The target is a DUF7344 domain-containing protein from Haloplanus: MDAVFGVLSDARRRRTIRILQTREGSISVPALAETLAAREPGDPDPDRLVVSLQHVHLPKLETTGIVEYTSDRSGVQYGGGPLVERLLEQV

The starting nanobody, numbered sequentially along its chain: QVQLVETGGGLVQPGGSLRLSCTASGFTYKIDAATWYRQAPGKQRELVAVIVYEDDRTNYTDSVRGRFTISRDNTKNMVYLQMNSLKPEDTAVYYCNVGVTSSWGQGTQVTVSS

Predicted complex (target, then binder):
Amino acid sequence: MDAVFGVLSDARRRRTIRILQTREGSISVPALAETLAAREPGDPDPDRLVVSLQHVHLPKLETTGIVEYTSDRSGVQYGGGPLVERLLEQV
Amino acid sequence: QVQLVETGGGLVQPGGSLRLSCTASGFTYKIDAATWYRQAPGKQRELVAVIVYEDDRTNYTDSVRGRFTISRDNTKNMVYLQMNSLKPEDTAVYYCNVGVTSSWGQGTQVTVSS
Repeated sequence: MDAVFGVLSDARRRRTIRILQTREGSISVPALAETLAAREPGDPDPDRLVVSLQHVHLPKLETTGIVEYTSDRSGVQYGGGPLVERLLEQV
Repeated sequence: QVQLVETGGGLVQPGGSLRLSCTASGFTYKIDAATWYRQAPGKQRELVAVIVYEDDRTNYTDSVRGRFTISRDNTKNMVYLQMNSLKPEDTAVYYCNVGVTSSWGQGTQVTVSS
């Protein structure tokens, strides 16, 4: 519970989860970064978001099982369950 | 407006050391990580090192692992790159970045002469 709360405390990680939840399949990390850039305030650079996702956020999301990489690791998809969804509704 | 200033570059012999500094100001949002990049003549800018602010976890491109160390001082808004055992292939302009800004500084030239 504490690890999941910590992961969900970050706005970029929450946006990432919501984007992935609306898809039926995986998305590449660059495409995810473009989607985030369009939705985040401050007009972040998509190339910088790729680095942020790869080194900061996706490792945390993967470790908790909320996100899964594809077998070739070129893309990511939602791997969370009902508990994660309930916690996102509360934040 | 984010402003990035890199200092500490110079000319060194192979095997030498340099310490680069990065001053960053003008943030309007939470910073999740800082990075160093480098760009050699005729090449694309490449990621060299990352430090994650939440837990100070670091990562490096393979060619510098074990020789370079990224660090930061949050109280001074400073990011550093300690470069040891320098090689001619480390010759490049070095740039820092913080967070996800599209802004870049002028960079600092590192030249390692054989």

All structures and binding outcomes here are computed, not measured.

Q: How is the N59L variant with G99 also changed, N59→L + G99→Y, predicted to bind compared with the starting baseline?

A: Far more weakly. Nanobody N59, in CDR2, rests against target H55, and G99, in CDR3, only grazes target R48. With both replaced, no reliable complex emerges. A tyrosine may not fit where glycine sat, but neither mutation can be blamed individually.

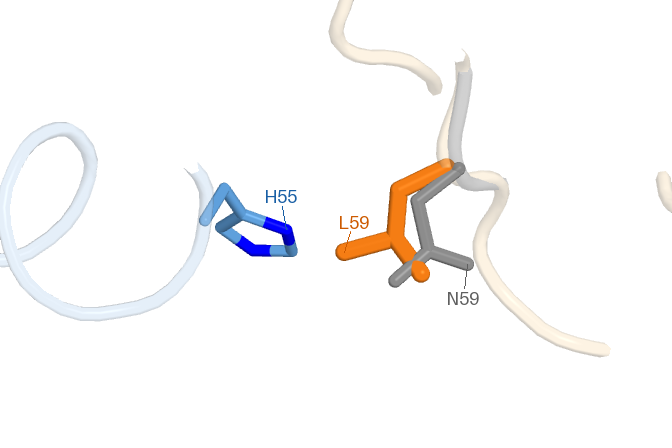
N59→L near target H55, overlaid on the baseline pose, with the old side chain gray, the new one orange and target residues blue. Each close-up shows one of several predicted models, with close polar atoms joined by dashes; the text goes by what most predictions agree on, which may be fewer bonds.

Q: What is your best estimate: does V100→I strengthen, weaken or preserve binding?

A: It greatly weakens it, by this estimate. V100, in CDR3, nestles among target R12, P44, R48 and L49 and makes a backbone hydrogen bond with target D45. Isoleucine adds just one carbon, yet the binding pose becomes uncertain, suggesting a snug site.

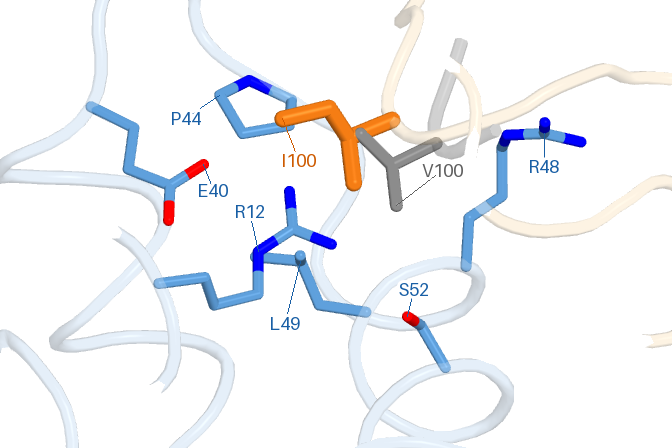
V100→I among target R12, P44, R48 and L49.

Q: S102→K: keep or toss, on predicted binding?

A: Keep; modelled binding improves. S102, in CDR3, touches only target D45. Lysine lies along the target's D43, P44 and D45 and forms a salt bridge with D43. A long, positive side chain plausibly suits this acidic loop, and K102 joins the baseline.

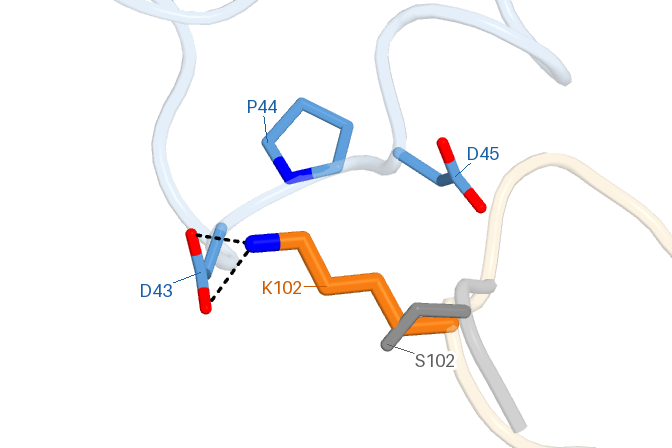
S102→K beside target D43, P44 and D45.

Q: Does V100→T impair predicted binding?

A: No; it is left about intact. Threonine, similar in shape to valine, keeps the backbone bond to target D45 and the packing on target R48 and L49, and hydrogen-bonds to target R12. Both it and nanobody K102 lose touch with target P44, perhaps offsetting that gain. The baseline retains valine.

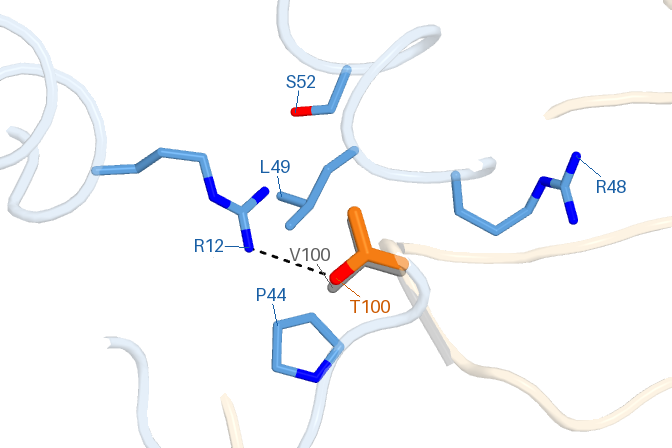
V100→T among target R12, P44, R48 and L49.

Q: Is R57→L expected to increase affinity?

A: No; a large decrease is expected. R57, in CDR2, hydrogen-bonds to the backbone of target H55. Leucine's side chain cannot do this, and the variant has no dependable pose. A polar link to that backbone may matter.

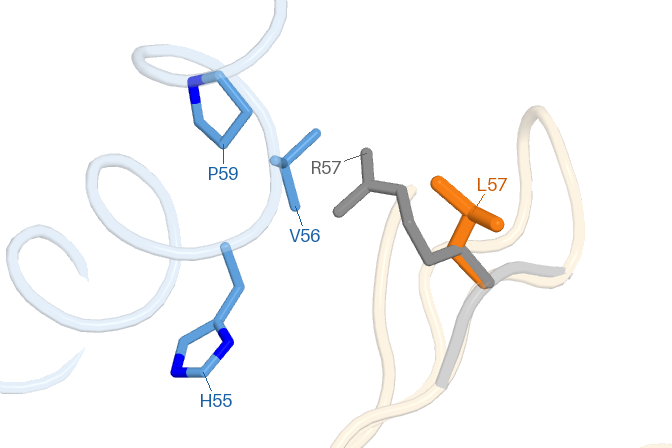
R57→L near target H55, V56 and P59, overlaid on the baseline pose.

Q: Does the D32→V variant lose predicted affinity?

A: Yes, a great deal. D32, in CDR1, forms a salt bridge with target R12, hydrogen-bonds to target S52 and H57, and touches target V56. Valine offers neither charge nor side-chain hydrogen bonds, which probably explains why no convincing complex is found.

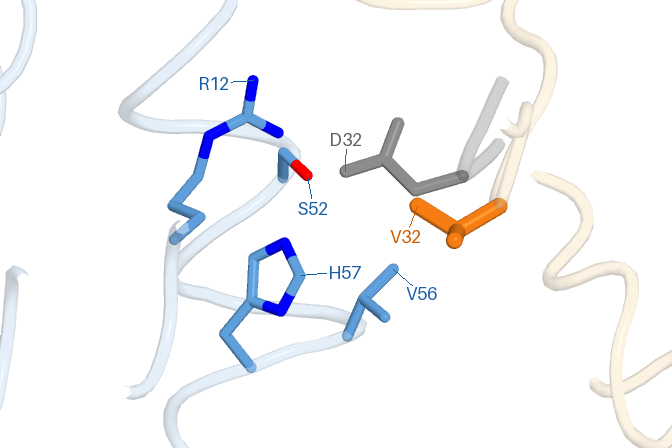
D32→V among target R12, S52, V56 and H57.

Q: How does the V52→N variant bind in the prediction, relative to the baseline?

A: More tightly. V52, in CDR2, leans on target V56. Asparagine preserves that contact and hydrogen-bonds to the backbone of target H55, while nanobody R57 gives up its own bond there. Nearby, nanobody V50 reaches target V51, and E54 replaces D32 against target V56. The amide seems a good partner for this helix backbone, though the rearrangement may also help. N52 is carried forward.

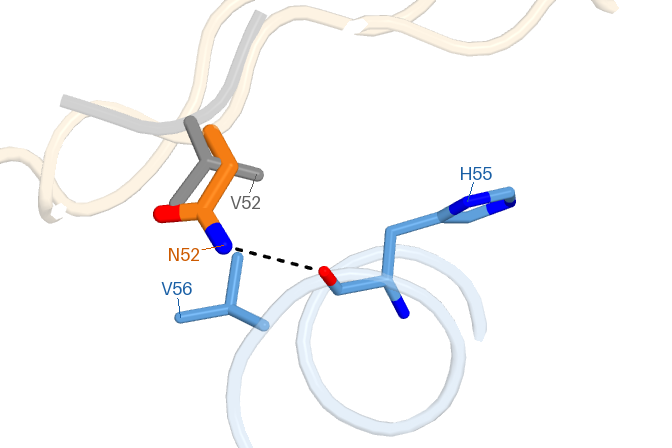
V52→N beside target H55 and V56.

Q: By your best estimate, does N59→L + V100→L strengthen, weaken or preserve binding?

A: It weakens it sharply, by this estimate. N59 sat against target H55, and V100 among target R12, P44, R48 and L49; the variant cannot be placed with confidence. Leucine may crowd position 100, but N59→L was also present in the first trial, so either could be responsible.

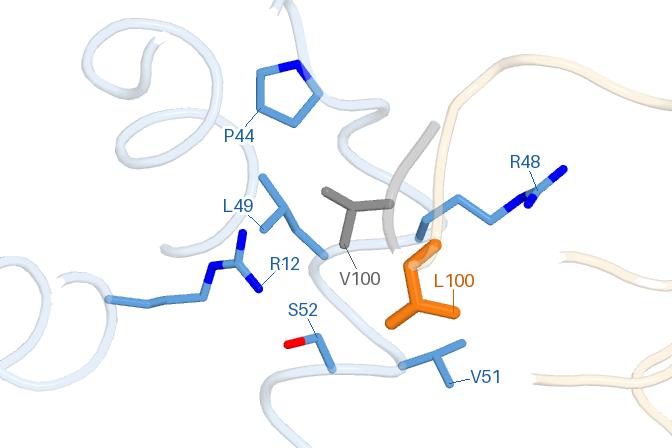
V100→L among target R12, P44, R48 and L49, overlaid on the baseline pose.

Q: E54→D + S103→T: keep or toss, as modelled?

A: Toss; predicted binding worsens. E54, in CDR2, forms salt bridges with target R13 and K60 and touches target V56, despite the like charge of target D10 nearby. The shorter aspartate holds only K60. In CDR3, S103 merely brushes target R48, and threonine makes no lasting contact. Lost reach at 54 is a likely cause, although this pair cannot establish it.

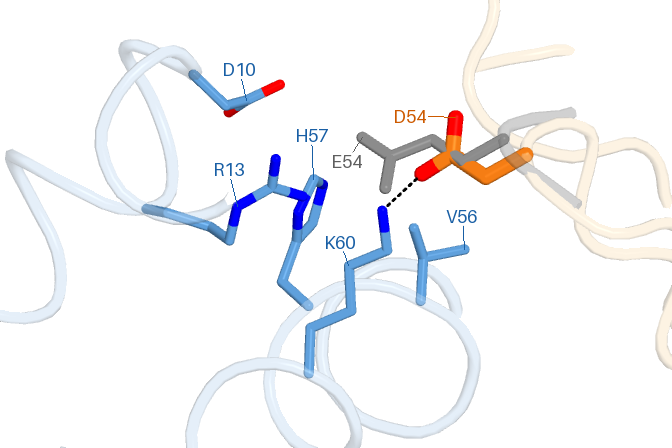
E54→D near target D10, R13, V56 and K60.

Q: Does K30→N impair binding in the model?

A: No; computed binding is essentially unchanged. K30, in CDR1, forms a salt bridge with target D10, whereas asparagine has no persistent target contact. That bridge apparently contributes little. The baseline keeps K30.

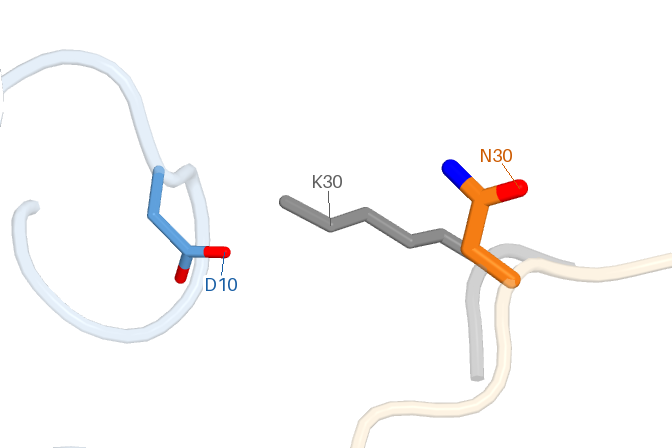
K30→N near target D10.

Q: Is K30→R expected to raise affinity?

A: No; little change is expected. Arginine retains the positive charge but does not hold on to target D10. This again suggests that the bridge is dispensable, and the baseline stands.

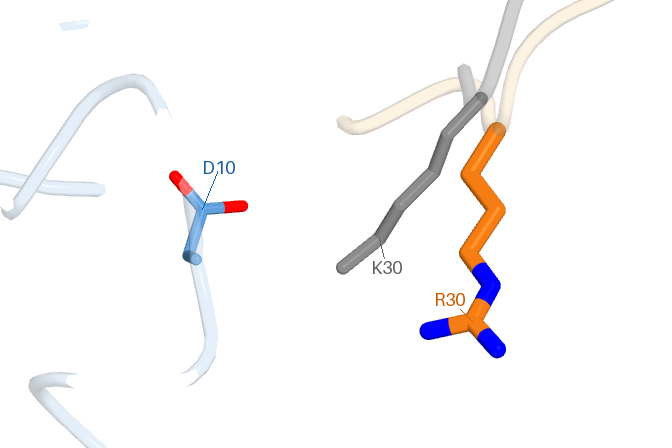
K30→R near target D10.

Q: Does the variant with E54→D alone lose computed affinity?

A: Yes, affinity is predicted to fall. Aspartate again pairs with target K60 but loses target R13 and V56, and nanobody K30 parts from target D10. This mutation suffices for a decline without S103→T. Charge alone is evidently not enough, and glutamate's extra length probably matters.

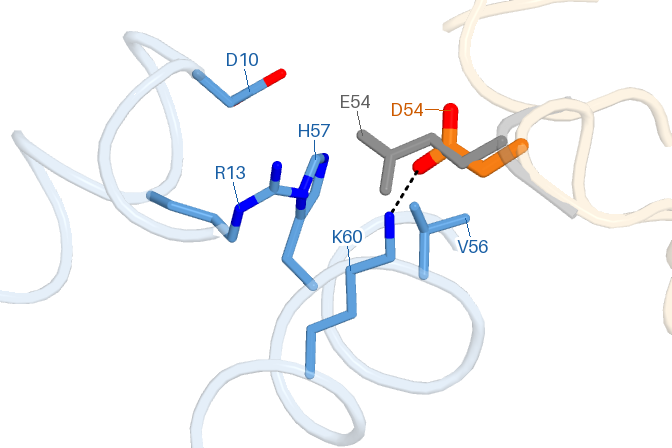
E54→D near target D10, R13, V56 and K60.

Q: How would you describe the predicted binding of the E54→Y variant against the baseline?

A: It is weaker. Tyrosine touches target V56 and hydrogen-bonds to target D10, which loses its bridge to nanobody K30. Being neutral, it forfeits the salt bridges to target R13 and K60, and the new bond seems a poor substitute.

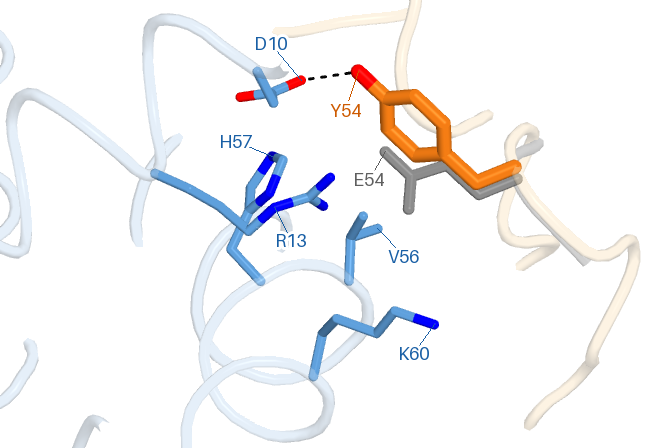
E54→Y near target D10, R13, V56 and K60.

Q: Would you estimate that V100→Y strengthens, weakens or preserves binding?

A: It weakens it, by this estimate. Tyrosine keeps valine's contacts and adds a hydrogen bond to target R12, while nanobody K102 loses its packing against target D43. The ring may strain the local fit, but the contacts do not clearly explain the decline.

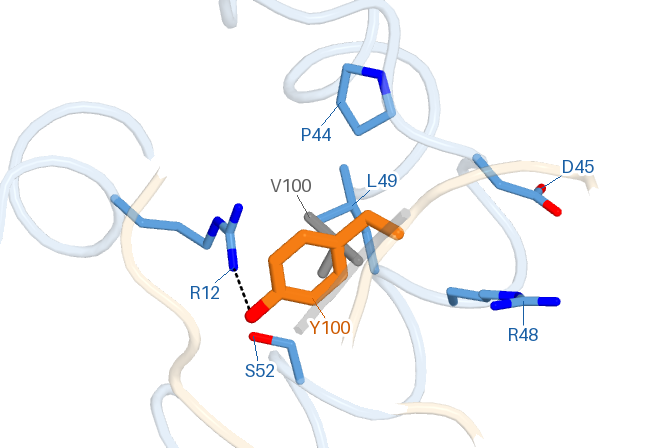
V100→Y among target R12, P44, D45, R48 and L49.

Q: E54→R: keep or toss, going by predicted binding?

A: Toss; modelled binding is far worse, with no trustworthy pose. Arginine puts a positive charge where glutamate paired with target R13 and K60. Repulsion from them presumably outweighs any attraction to target D10.

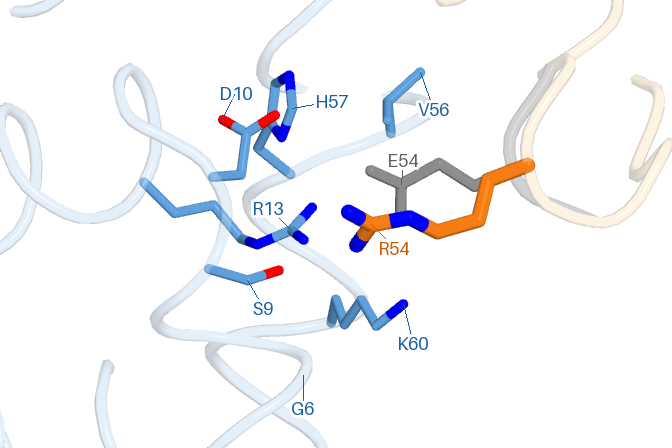
E54→R near target D10, R13 and K60, overlaid on the baseline pose.

Q: Is N59→F predicted to impair binding?

A: No; it stays about the same. Phenylalanine lies against target H55, as asparagine does. Position 59 can therefore accept a large hydrophobic ring, though without evident benefit, and N59 remains in the baseline.

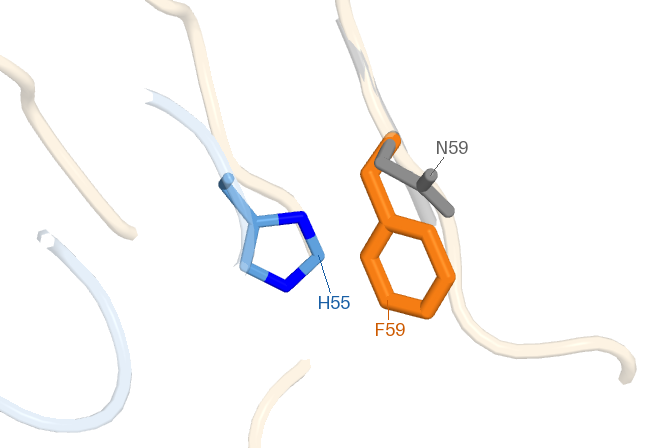
N59→F beside target H55.

Q: Should we expect K102→L to increase affinity?

A: No; a steep decrease is expected. Leucine cannot reproduce lysine's salt bridge to target D43, and the complex is no longer confidently modelled. Since uncharged serine did support a pose, lost charge may be only part of the cause: a branched, oily group may also sit badly against this acidic loop.

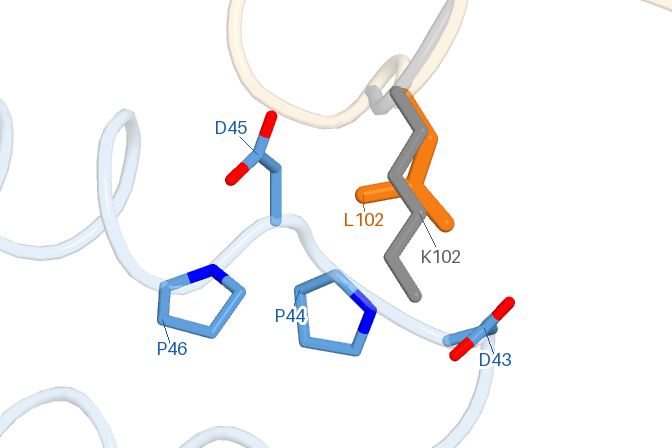
K102→L near target D43, P44 and D45, overlaid on the baseline pose.

Q: Does the A33→L + V100→T variant lose predicted affinity?

A: No, it is predicted to gain affinity. A33, in CDR1, scarcely reaches target V56, whereas leucine fits against target V51, S52 and V56; nanobody V50 lets go of V51. T100 again trades contact with target P44 for a hydrogen bond to target R12. Because V100→T was neutral on an earlier baseline, leucine's fuller packing is a plausible source of the gain, but A33→L was never tried alone. Both mutations enter the baseline.

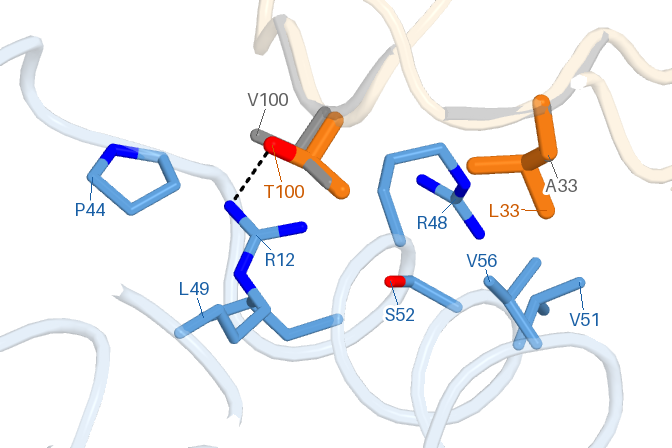
A33→L + V100→T with target R12, R48, L49, V51, S52 and V56.

Q: How is the T100→I variant computed to bind compared with the baseline?

A: More weakly. Isoleucine packs against target R12 and P44 but sacrifices threonine's hydrogen bond to R12. Nanobody L33 also loses target V56, and framework W104 loses target R48. The extra bulk may nudge the partners out of register, so T100 stays.

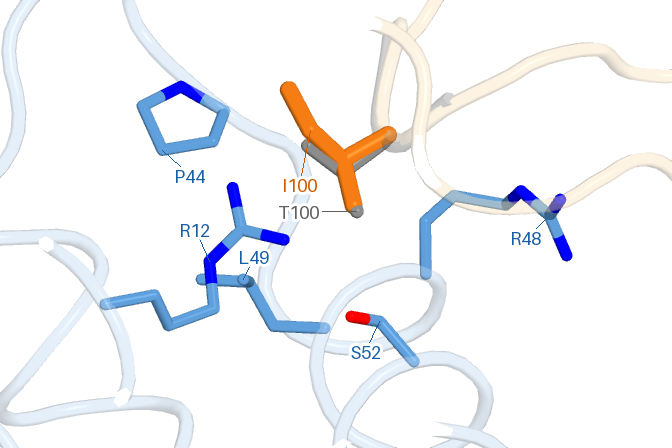
T100→I among target R12, P44, R48 and L49.

The best design overall carries A33→L + V52→N + V100→T + S102→K. It has a confidently modelled interface and is predicted to bind far better than the start.

Its sequence: QVQLVETGGGLVQPGGSLRLSCTASGFTYKIDLATWYRQAPGKQRELVAVINYEDDRTNYTDSVRGRFTISRDNTKNMVYLQMNSLKPEDTAVYYCNVGTTKSWGQGTQVTVSS

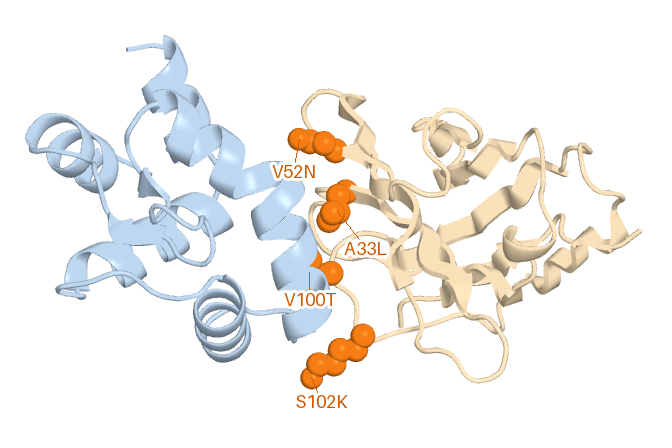
The final complex, with the target pale blue, the nanobody pale orange and side chains that differ from the start shown as orange spheres.

The predictions favor a binder that complements this target's charges and fits closely against its helices. On the nanobody, they favor aspartate at 32 for target R12, S52 and H57, glutamate at 54 to span target R13 and K60, and lysine at 102 for the loop around target D43. Asparagine at 52 supplies a hydrogen bond to the target H55 backbone, and leucine at 33, tested only alongside T100, covers target V51, S52 and V56. Position 100 does best with compact threonine or valine, its backbone bonded to target D45. Framework Y37 and W104 meet target R48 but were never varied, while positions 30 and 59 show some latitude.

The predictions disfavor anything tried at 100 that is larger than valine, a shortened, neutral or positive side chain at 54, and aliphatic replacements for D32 or K102. The same goes for leucine at 57, at least before N52 is in place.